# Reading a Binder Against a GNAT Acetyltransferase

Target, a GNAT superfamily N-acetyltransferase from Paenibacillus (possibly one domain of it): MTVIIRTTQPEDLIPLTALMHEYVVGFYNNLWPGDEAIHLLINNLLNHQIGVQFVAEQDNQLIGFSTLYFTYSTMKAERVAIMNDLFVVEAFRDSEVETKLFEQCQQYTREYGCPYMSWITAETNVRAQQLFERLGATRGAWVNYSIT

Starting binder, a 93-residue minibinder: DEKDEFKKKIKELIDLLEKGNIEEFVKAFHEFMKKHGNEFIKMLYKLKKEFGIDDDDIYKFFYLFSNRKDKDNRKYYLKILKKLFENFDILSQ

Backbone model:
């Protein structure tokens, strides 16, 4: 069966929200921001100005997504991409779908003129770390901080 | 102003659907959402809360585009867009 990787369209709003719910709530066990907030986020990404989302589609079903956000690197004085999300439904995690979504993000980053794509993953997520290392990613040396 | 442009675009979308110009409607709706989608989504949720549009109507509006059931979908598109147009002044505040 053919998997299609593509950018999002307005018609994806409801099915992508369901997929993002599985990601935010199901996988990460986080509080849901609310359907309206998520719909607004998806819509803000449709014009590819602040970021872009990709979906993996098989048999008219969304089975994975990724999100790039664009920001700047002061050291490069250039735009860079952050791969904020990379998720496939459990049935497809050992398939090529996750790699295809990653490669689409990497290709878009390069074509957008960004010198690199960066992201973080949980220290305990060994599966994702191994995937990224097989894909040639370099583990960073920086410590990630946050404050509320 | 932006409120006037938004309302004009909703009317144009309704007109395209009423004339049966589905391919032009889809193209115009895509451009509309890129520019005005945030305001549209906010009004849609106000419409749901205040005017009796249920989740199933909203679901059919967005989901059925991807399934390409053009003739059946037209009535759901018109239902939502006409309710939004008719109540624009309340929804836009």
């Amino acid at each position: 069966m053919t998997v299609i990787i593509r950018t999002t369209q307005p018609e994806d709003l409801i099915p992508l929200t369901a997929l993002m719910h599985e990601y935010v709530v199901g996988f990460y066990n986080n509080l849901w921001p609310g359907d309206e907030a998520i719909h607004l986020l998806i819509n803000n990404l449709l014009n590819h100005q602040i970021g872009v989302q990709f979906v993996a589609e098989q048999d008219n079903q969304l089975i994975g997504f990724s999100t790039l956000y664009f920001t700047y690197s002061t050291m490069k004085a250039e735009r860079v991409a952050i791969m904020n999300d990379l998720f496939v439904v459990e049935a497809f995690r050992d398939s090529e779908v996750e790699t295809k979504l990653f490669e689409q993000c990497q290709q878009y980053t390069r074509e957008y003129g960004c010198p690199y794509m960066s992201w973080i993953t949980a220290e305990t997520n060994v599966r994702a770390q191994q995937l990224f290392e097989r894909l040639g990613a370099t583990r960073g040396a920086w410590v990630n901080y946050s404050i509320t | 102003d932006e409120k006037d442009e938004f309302k004009k675009k909703i009317k144009e979308l309704i007109d395209l659907l009423e004339k049966g110009n589905i391919e032009e409607f889809v193209k115009a709706f895509h451009e509309f959402m890129k520019k005005h989608g945030n305001e549209f989504i906010k009004m849609l949720y106000k419409l749901k809360k205040e005017f009796g549009i249920d989740d199933d109507d909203i679901y059919k509006f967005f989901y059925l585009f991807s399934n390409r059931k053009d003739k059946d979908n037209r009535k759901y598109y018109l239902k939502i867009l006409k309710k939004l147009f008719e109540n624009f002044d309340i929804l836009s505040q």

## The site

GNAT enzymes move an acetyl group from acetyl-CoA onto an amine. The patch of the target that concerns us mixes three characters. Acids lie across it: E11, D12, D35, E36 and E57. Greasy side chains sit among them, including L13, I14, L40 and L46, with P10 and P15 close by. Amides, N43, N44, N47, N60 and Q61, offer hydrogen bonds, and R6 adds a positive charge.

Every structure and every binding effect below is computed; however plausible, none has been measured. The starting binder is the first current lead, and its predicted pose is too uncertain to say which residues touch the target.

## Along helix 2, and one position on helix 3

Q: Three changes on the binder's helix 2 come together: I to S at position 41, K to N at position 42 and Y to R at position 45. The old contacts cannot be read. What might a small polar residue, an amide and a positive charge do near so many acids?

A: This mutant is predicted to be neutral, and the current lead stays. The S41 side chain hydrogen-bonds to the backbone of E11, N42 rests against N60, and R45 forms salt bridges with E11, D12 and E57. R45 also sits near R6, and that repulsion may offset part of the gain.

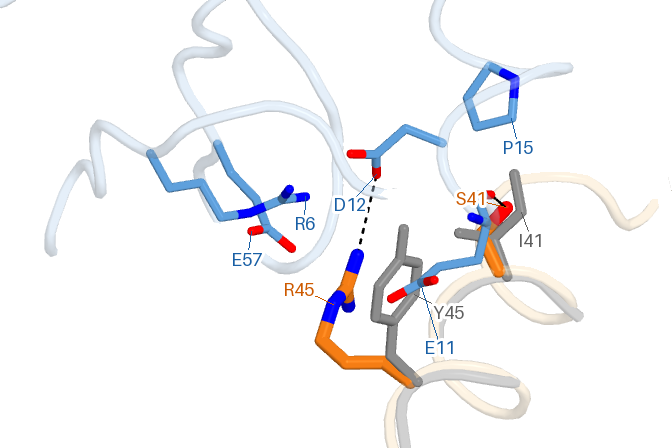
Close-up of Y to R at position 45 and I to S at position 41, with the old binder laid onto the new pose and R6, E11, D12, P15 and E57 drawn; old side chains are gray, new ones orange and target residues blue. Dashes in these pictures mark polar contacts in a single prediction; the discussion ignores those that don't recur across predictions.

Q: Now a single change on helix 2, H to R at position 30. H30 has no contact we can trust yet. Does a full positive charge help here?

A: Predicted affinity stays about level, so H30 remains. The mutant's pose is also uncertain, and no contact explains the result.

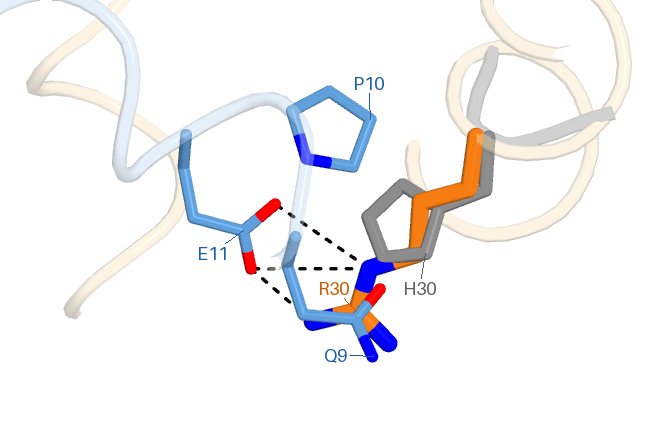
Close-up of H to R at position 30, with Q9, P10 and E11 of the target drawn.

Q: Next is F to M at position 29, again on helix 2 and again with no readable starting contact. Does it matter if a flat aromatic ring becomes a flexible, greasy chain?

A: Hardly, by this prediction: the modelled interface neither improves nor deteriorates, and F29 stays. M29 holds no lasting contact with the target, which may be why the swap counts for little.

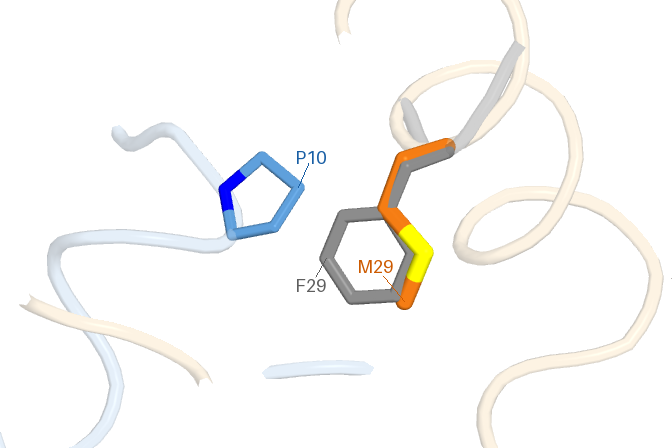
Close-up of F to M at position 29, with P10 of the target drawn.

Q: Helix 2 takes three changes at once: G to H at position 37, I to L at position 41 and Y to S at position 45. What the old residues touch is still unclear. Which way does the balance tip?

A: The mutant is expected to be a weaker binder and is set aside. Its pose is unclear too, so the contacts give no reason, and the three changes cannot be separated.

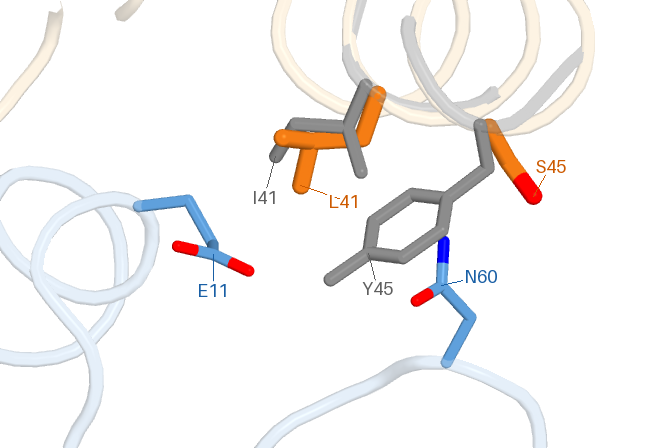
Close-up of I to L at position 41 and Y to S at position 45, with the old binder laid onto the new pose and E11 and N60 of the target drawn.

Q: On helix 3, Y becomes K at position 59. The old ring's partners are unknown at this stage. Can a charged chain stand in for it?

A: Predicted affinity is essentially unchanged, and Y59 is kept. With neither pose dependable, this says little about what the ring does once the binder is well placed.

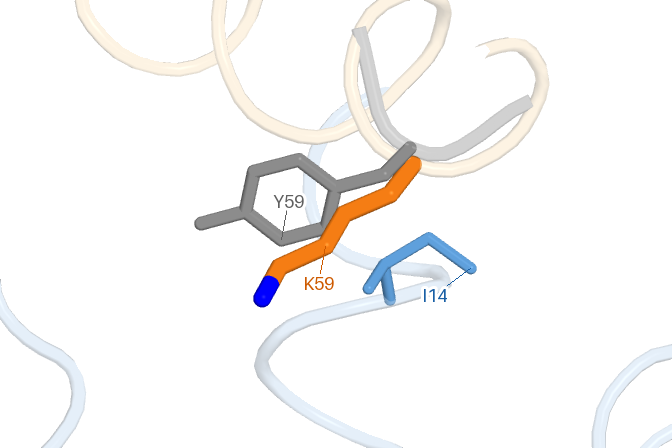
Close-up of Y to K at position 59, with I14 of the target drawn.

## The loop, helix 3 and helix 4

Q: Three changes arrive together: K to E at position 27 on helix 2, Y to D at position 63 in the loop, and L to F at position 64 on helix 4. None of the old residues has a readable contact. What do two new acids and a new ring bring?

A: Predicted affinity increases, and all three changes carry forward into a new current lead. Yet E27, D63 and F64 make no steady contact with the target, so the contacts do not explain the gain, nor can it be assigned to any one change.

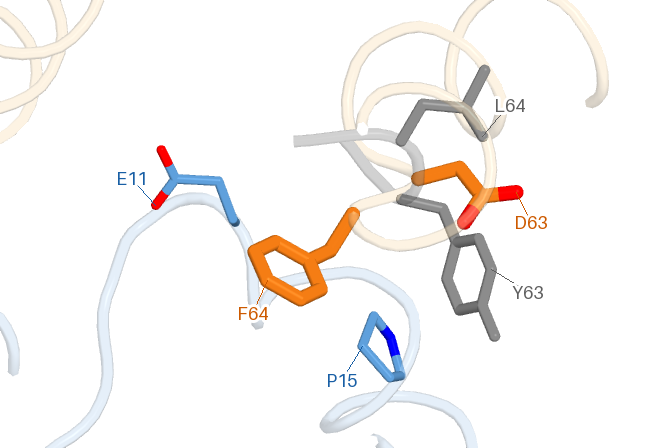
Close-up of Y to D at position 63 and L to F at position 64, with E11 and P15 of the target drawn.

Q: In this lead, F62 on helix 3 lies against L13 and I14 of the target. What if F becomes L at position 62?

A: The change is predicted to be neutral, and F62 stays. L62 still meets L13 and I14 and adds H39, while Y59 gains contacts with D35 and H39, and D63 with I14. Probably L, though smaller, is greasy enough to keep this patch covered.

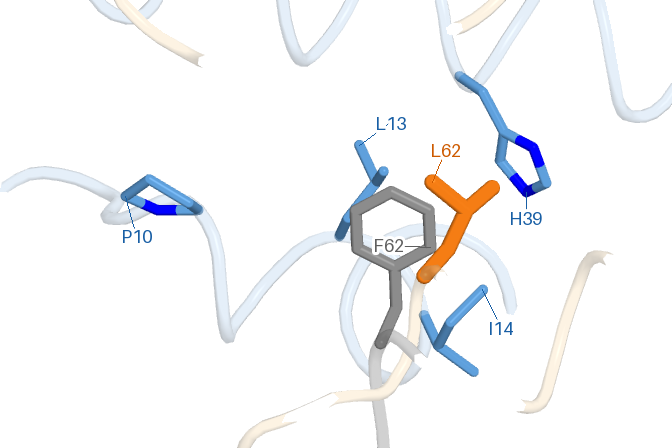
Close-up of F to L at position 62, with P10, L13, I14 and H39 of the target drawn.

Q: F64 on helix 4 has no steady target contact. Would a larger ring, F to W at position 64, find one?

A: It does not, and predicted affinity holds about where it was; the current lead is unchanged. S66 picks up a contact with E11, but W64 itself touches nothing steadily, which plausibly explains why its extra size has little effect.

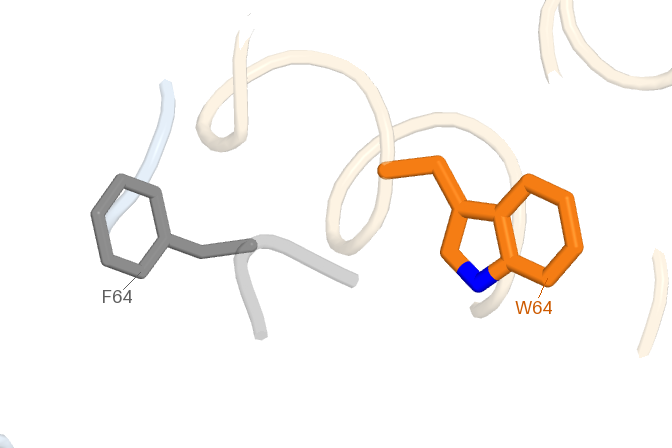
Close-up of F to W at position 64, with the old binder laid onto the new pose and no target residue close enough to be drawn.

## Helix 2 and helix 3 against P10, I14 and N43

Q: Three changes span two helices: K to D at position 34, Y to K at position 59 and F to L at position 62. K34 only grazes L46 and N47. Y59 lies against I14 and hydrogen-bonds to D35, and F62 covers L13 and I14. Can the interface absorb all three?

A: The modelled interface deteriorates badly, and the mutant is dropped. No dependable pose remains. F62L alone is neutral in this same lead, so suspicion leans toward the other two changes or the combination. Losing the Y59 ring beside greasy I14 may contribute, but nothing here isolates it.

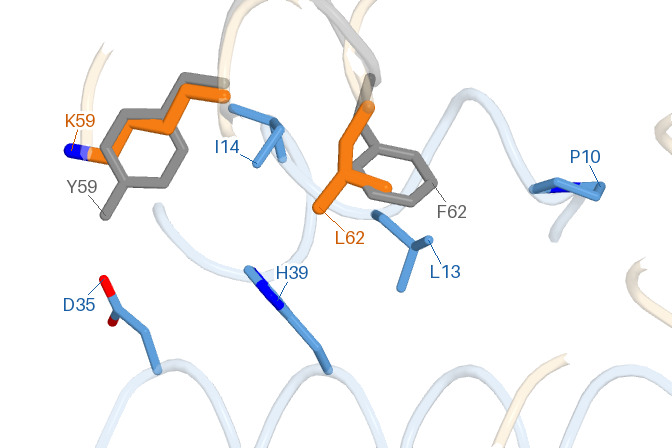
Close-up of F to L at position 62 and Y to K at position 59, with P10, L13, I14, D35 and H39 of the target drawn.

Q: M33 on helix 2 rests on P10, and its backbone hydrogen-bonds to N43. What happens with M to H at position 33?

A: This mutant is expected to be a much weaker binder, and M33 stays. The confident pose disappears. Since this is the only change, the predicted loss belongs to it; a likely reason is that H is more polar and suits P10 less well than greasy M.

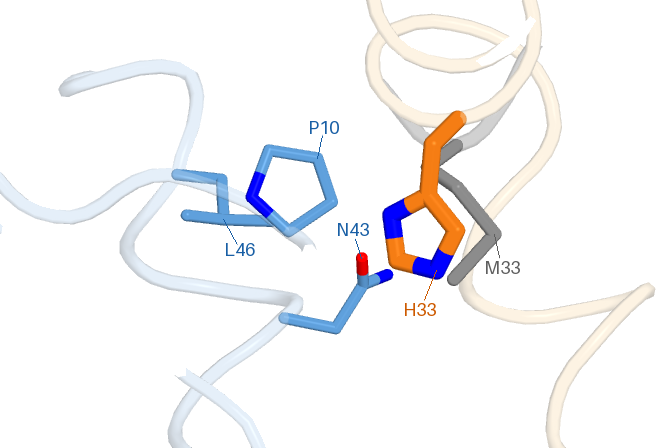
Close-up of M to H at position 33, with P10, N43 and L46 of the target drawn.

Q: N38 on helix 2 lies against L40 and hydrogen-bonds to N43 and N44. N to Q at position 38 keeps the amide but lengthens the side chain. Does that small step matter?

A: Greatly, according to the model: predicted affinity is far higher, and Q38 joins the current lead. Its side chain hydrogen-bonds to the backbone of L40 and to N43, and its own backbone also bonds to N43. The contact with N44 goes, as does H30's with E11. The longer reach of Q probably favors the new arrangement.

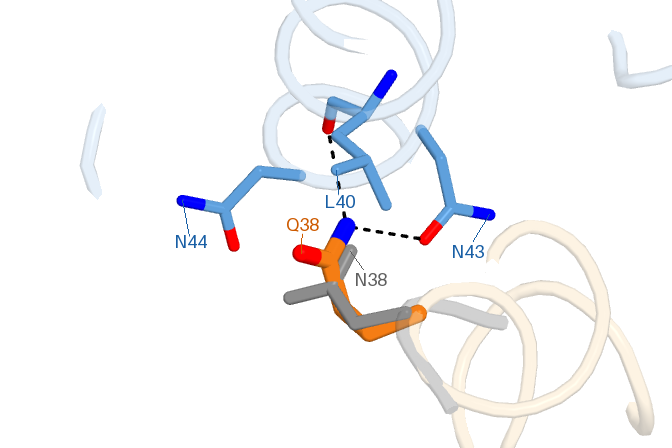
Close-up of N to Q at position 38, with L40, N43 and N44 of the target drawn.

Q: Now K to I at position 34, Q back to N at position 38, and K to L at position 42, all on helix 2. K34 grazes L46 and N47, Q38 has the bonds just described, and K42 lies along L40. Does more grease make up for a shorter amide?

A: No; predicted affinity decreases sharply, and the current lead holds. I34 rests on N47 and L42 still covers L40, but N38 keeps only its contact with L40 and a side-chain bond to N43. Returning to the shorter amide fits the loss, though the other two changes may share in it.

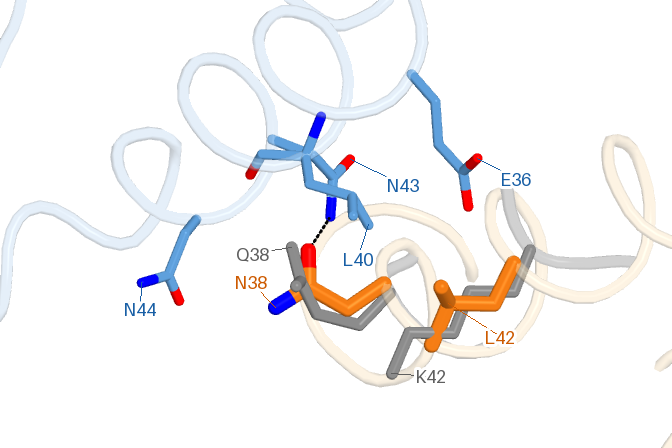
Close-up of Q to N at position 38 and K to L at position 42, with E36, L40, N43 and N44 of the target drawn.

## Helix 2 and helix 4 around E11

Q: Two helices change together: F to Y at position 29 and I to M at position 41 on helix 2, and F to K at position 65 on helix 4. F29 just reaches P10, I41 nestles against H39, L40 and N43, and F65 lies on E11. What follows?

A: The combination is predicted to be strongly deleterious and goes no further. All three residues lose their readable contacts because the pose itself becomes uncertain. The model does not show which change is responsible.

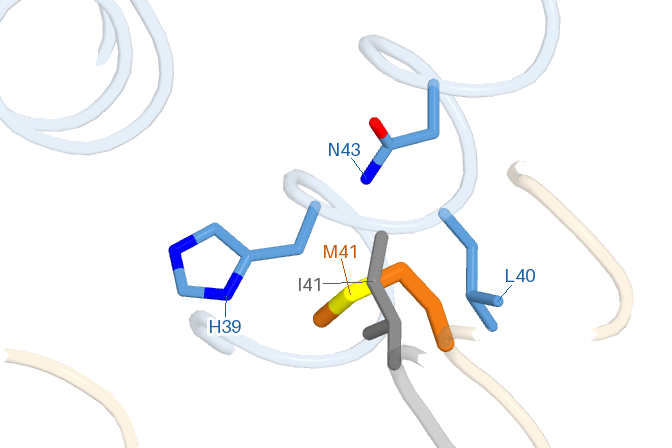
Close-up of I to M at position 41, with H39, L40 and N43 of the target drawn.

Q: Position 65 on helix 4 changes alone, F to R. The old ring lies on E11. Is a positive charge welcome here?

A: It is expected to make a much stronger binder, and R65 enters the current lead. R65 itself only brushes P15, N60 and Q61, while the whole pose shifts. H30 regains E11, K34 settles on N47, and the Y45 side chain hydrogen-bonds to the backbone of E36. In exchange, F62 leaves I14, and S66 and R68 lose their bonds to E11. The benefit therefore seems to come more from the shift than from R65's own light contacts.

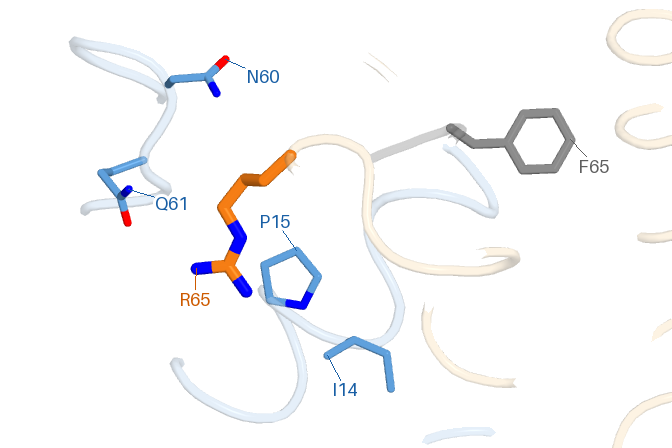
Close-up of F to R at position 65, with the old binder laid onto the new pose and I14, P15, N60 and Q61 of the target drawn.

Q: H30 now touches Q9, P10 and E11 and hydrogen-bonds to E11. With the pose settled, what does H to R at position 30 do?

A: Predicted affinity falls steeply, and H30 stays. R30 does form a salt bridge with E11 and still meets Q9 and P10. Elsewhere, K34 loses N47, Y45 loses its bond to E36, and a backbone bond between F62 and I14 disappears. Perhaps the larger side chain fits only at the expense of these neighbors.

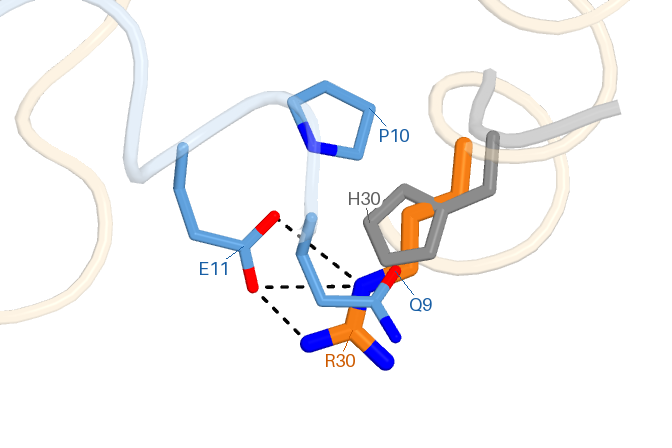
Close-up of H to R at position 30, with Q9, P10 and E11 of the target drawn.

## The final design

The best design is the current lead carrying E27, Q38, D63, F64 and R65. It is predicted to bind far more strongly than the starting binder, and its modelled pose is confident.

Final binder: DEKDEFKKKIKELIDLLEKGNIEEFVEAFHEFMKKHGQEFIKMLYKLKKEFGIDDDDIYKFFDFRSNRKDKDNRKYYLKILKKLFENFDILSQ

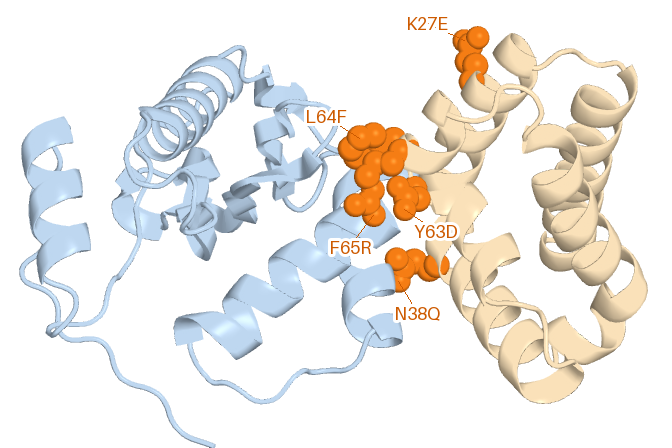
The whole final complex, with the target pale blue, the binder pale orange and the side chains that differ from the start shown as orange spheres.

## What this target wants from a binder

The predictions favor a helix 2 that reads the target closely. Position 38 wants a long amide: Q outperforms N. Position 33 wants greasy M on P10, not H. Position 30 favors H beside E11; R is neutral before the pose is clear but costly afterward, so a salt bridge alone is no guarantee.

I41 fits against H39, L40 and N43, and Y45 bonds to E36 and H39. Their replacements bring no predicted gain, but always in company, so the preference is tentative. The same doubt covers K34, where D and I appear only in losing groups.

On helix 3, Y59 and F62 cover the greasy I14 and L13 area. L is tolerated at 62, at least before the pose shifts, while K at 59 remains doubtful. Beyond them, D63 and F64 make backbone bonds to E11, and F64 spreads over E11, P15 and L62. R68 pairs with E57. At 65, R is favored over F, while K is tested only alongside other changes.

What the predictions advise against is trading a well-placed contact for charge or bulk without checking what its neighbors lose.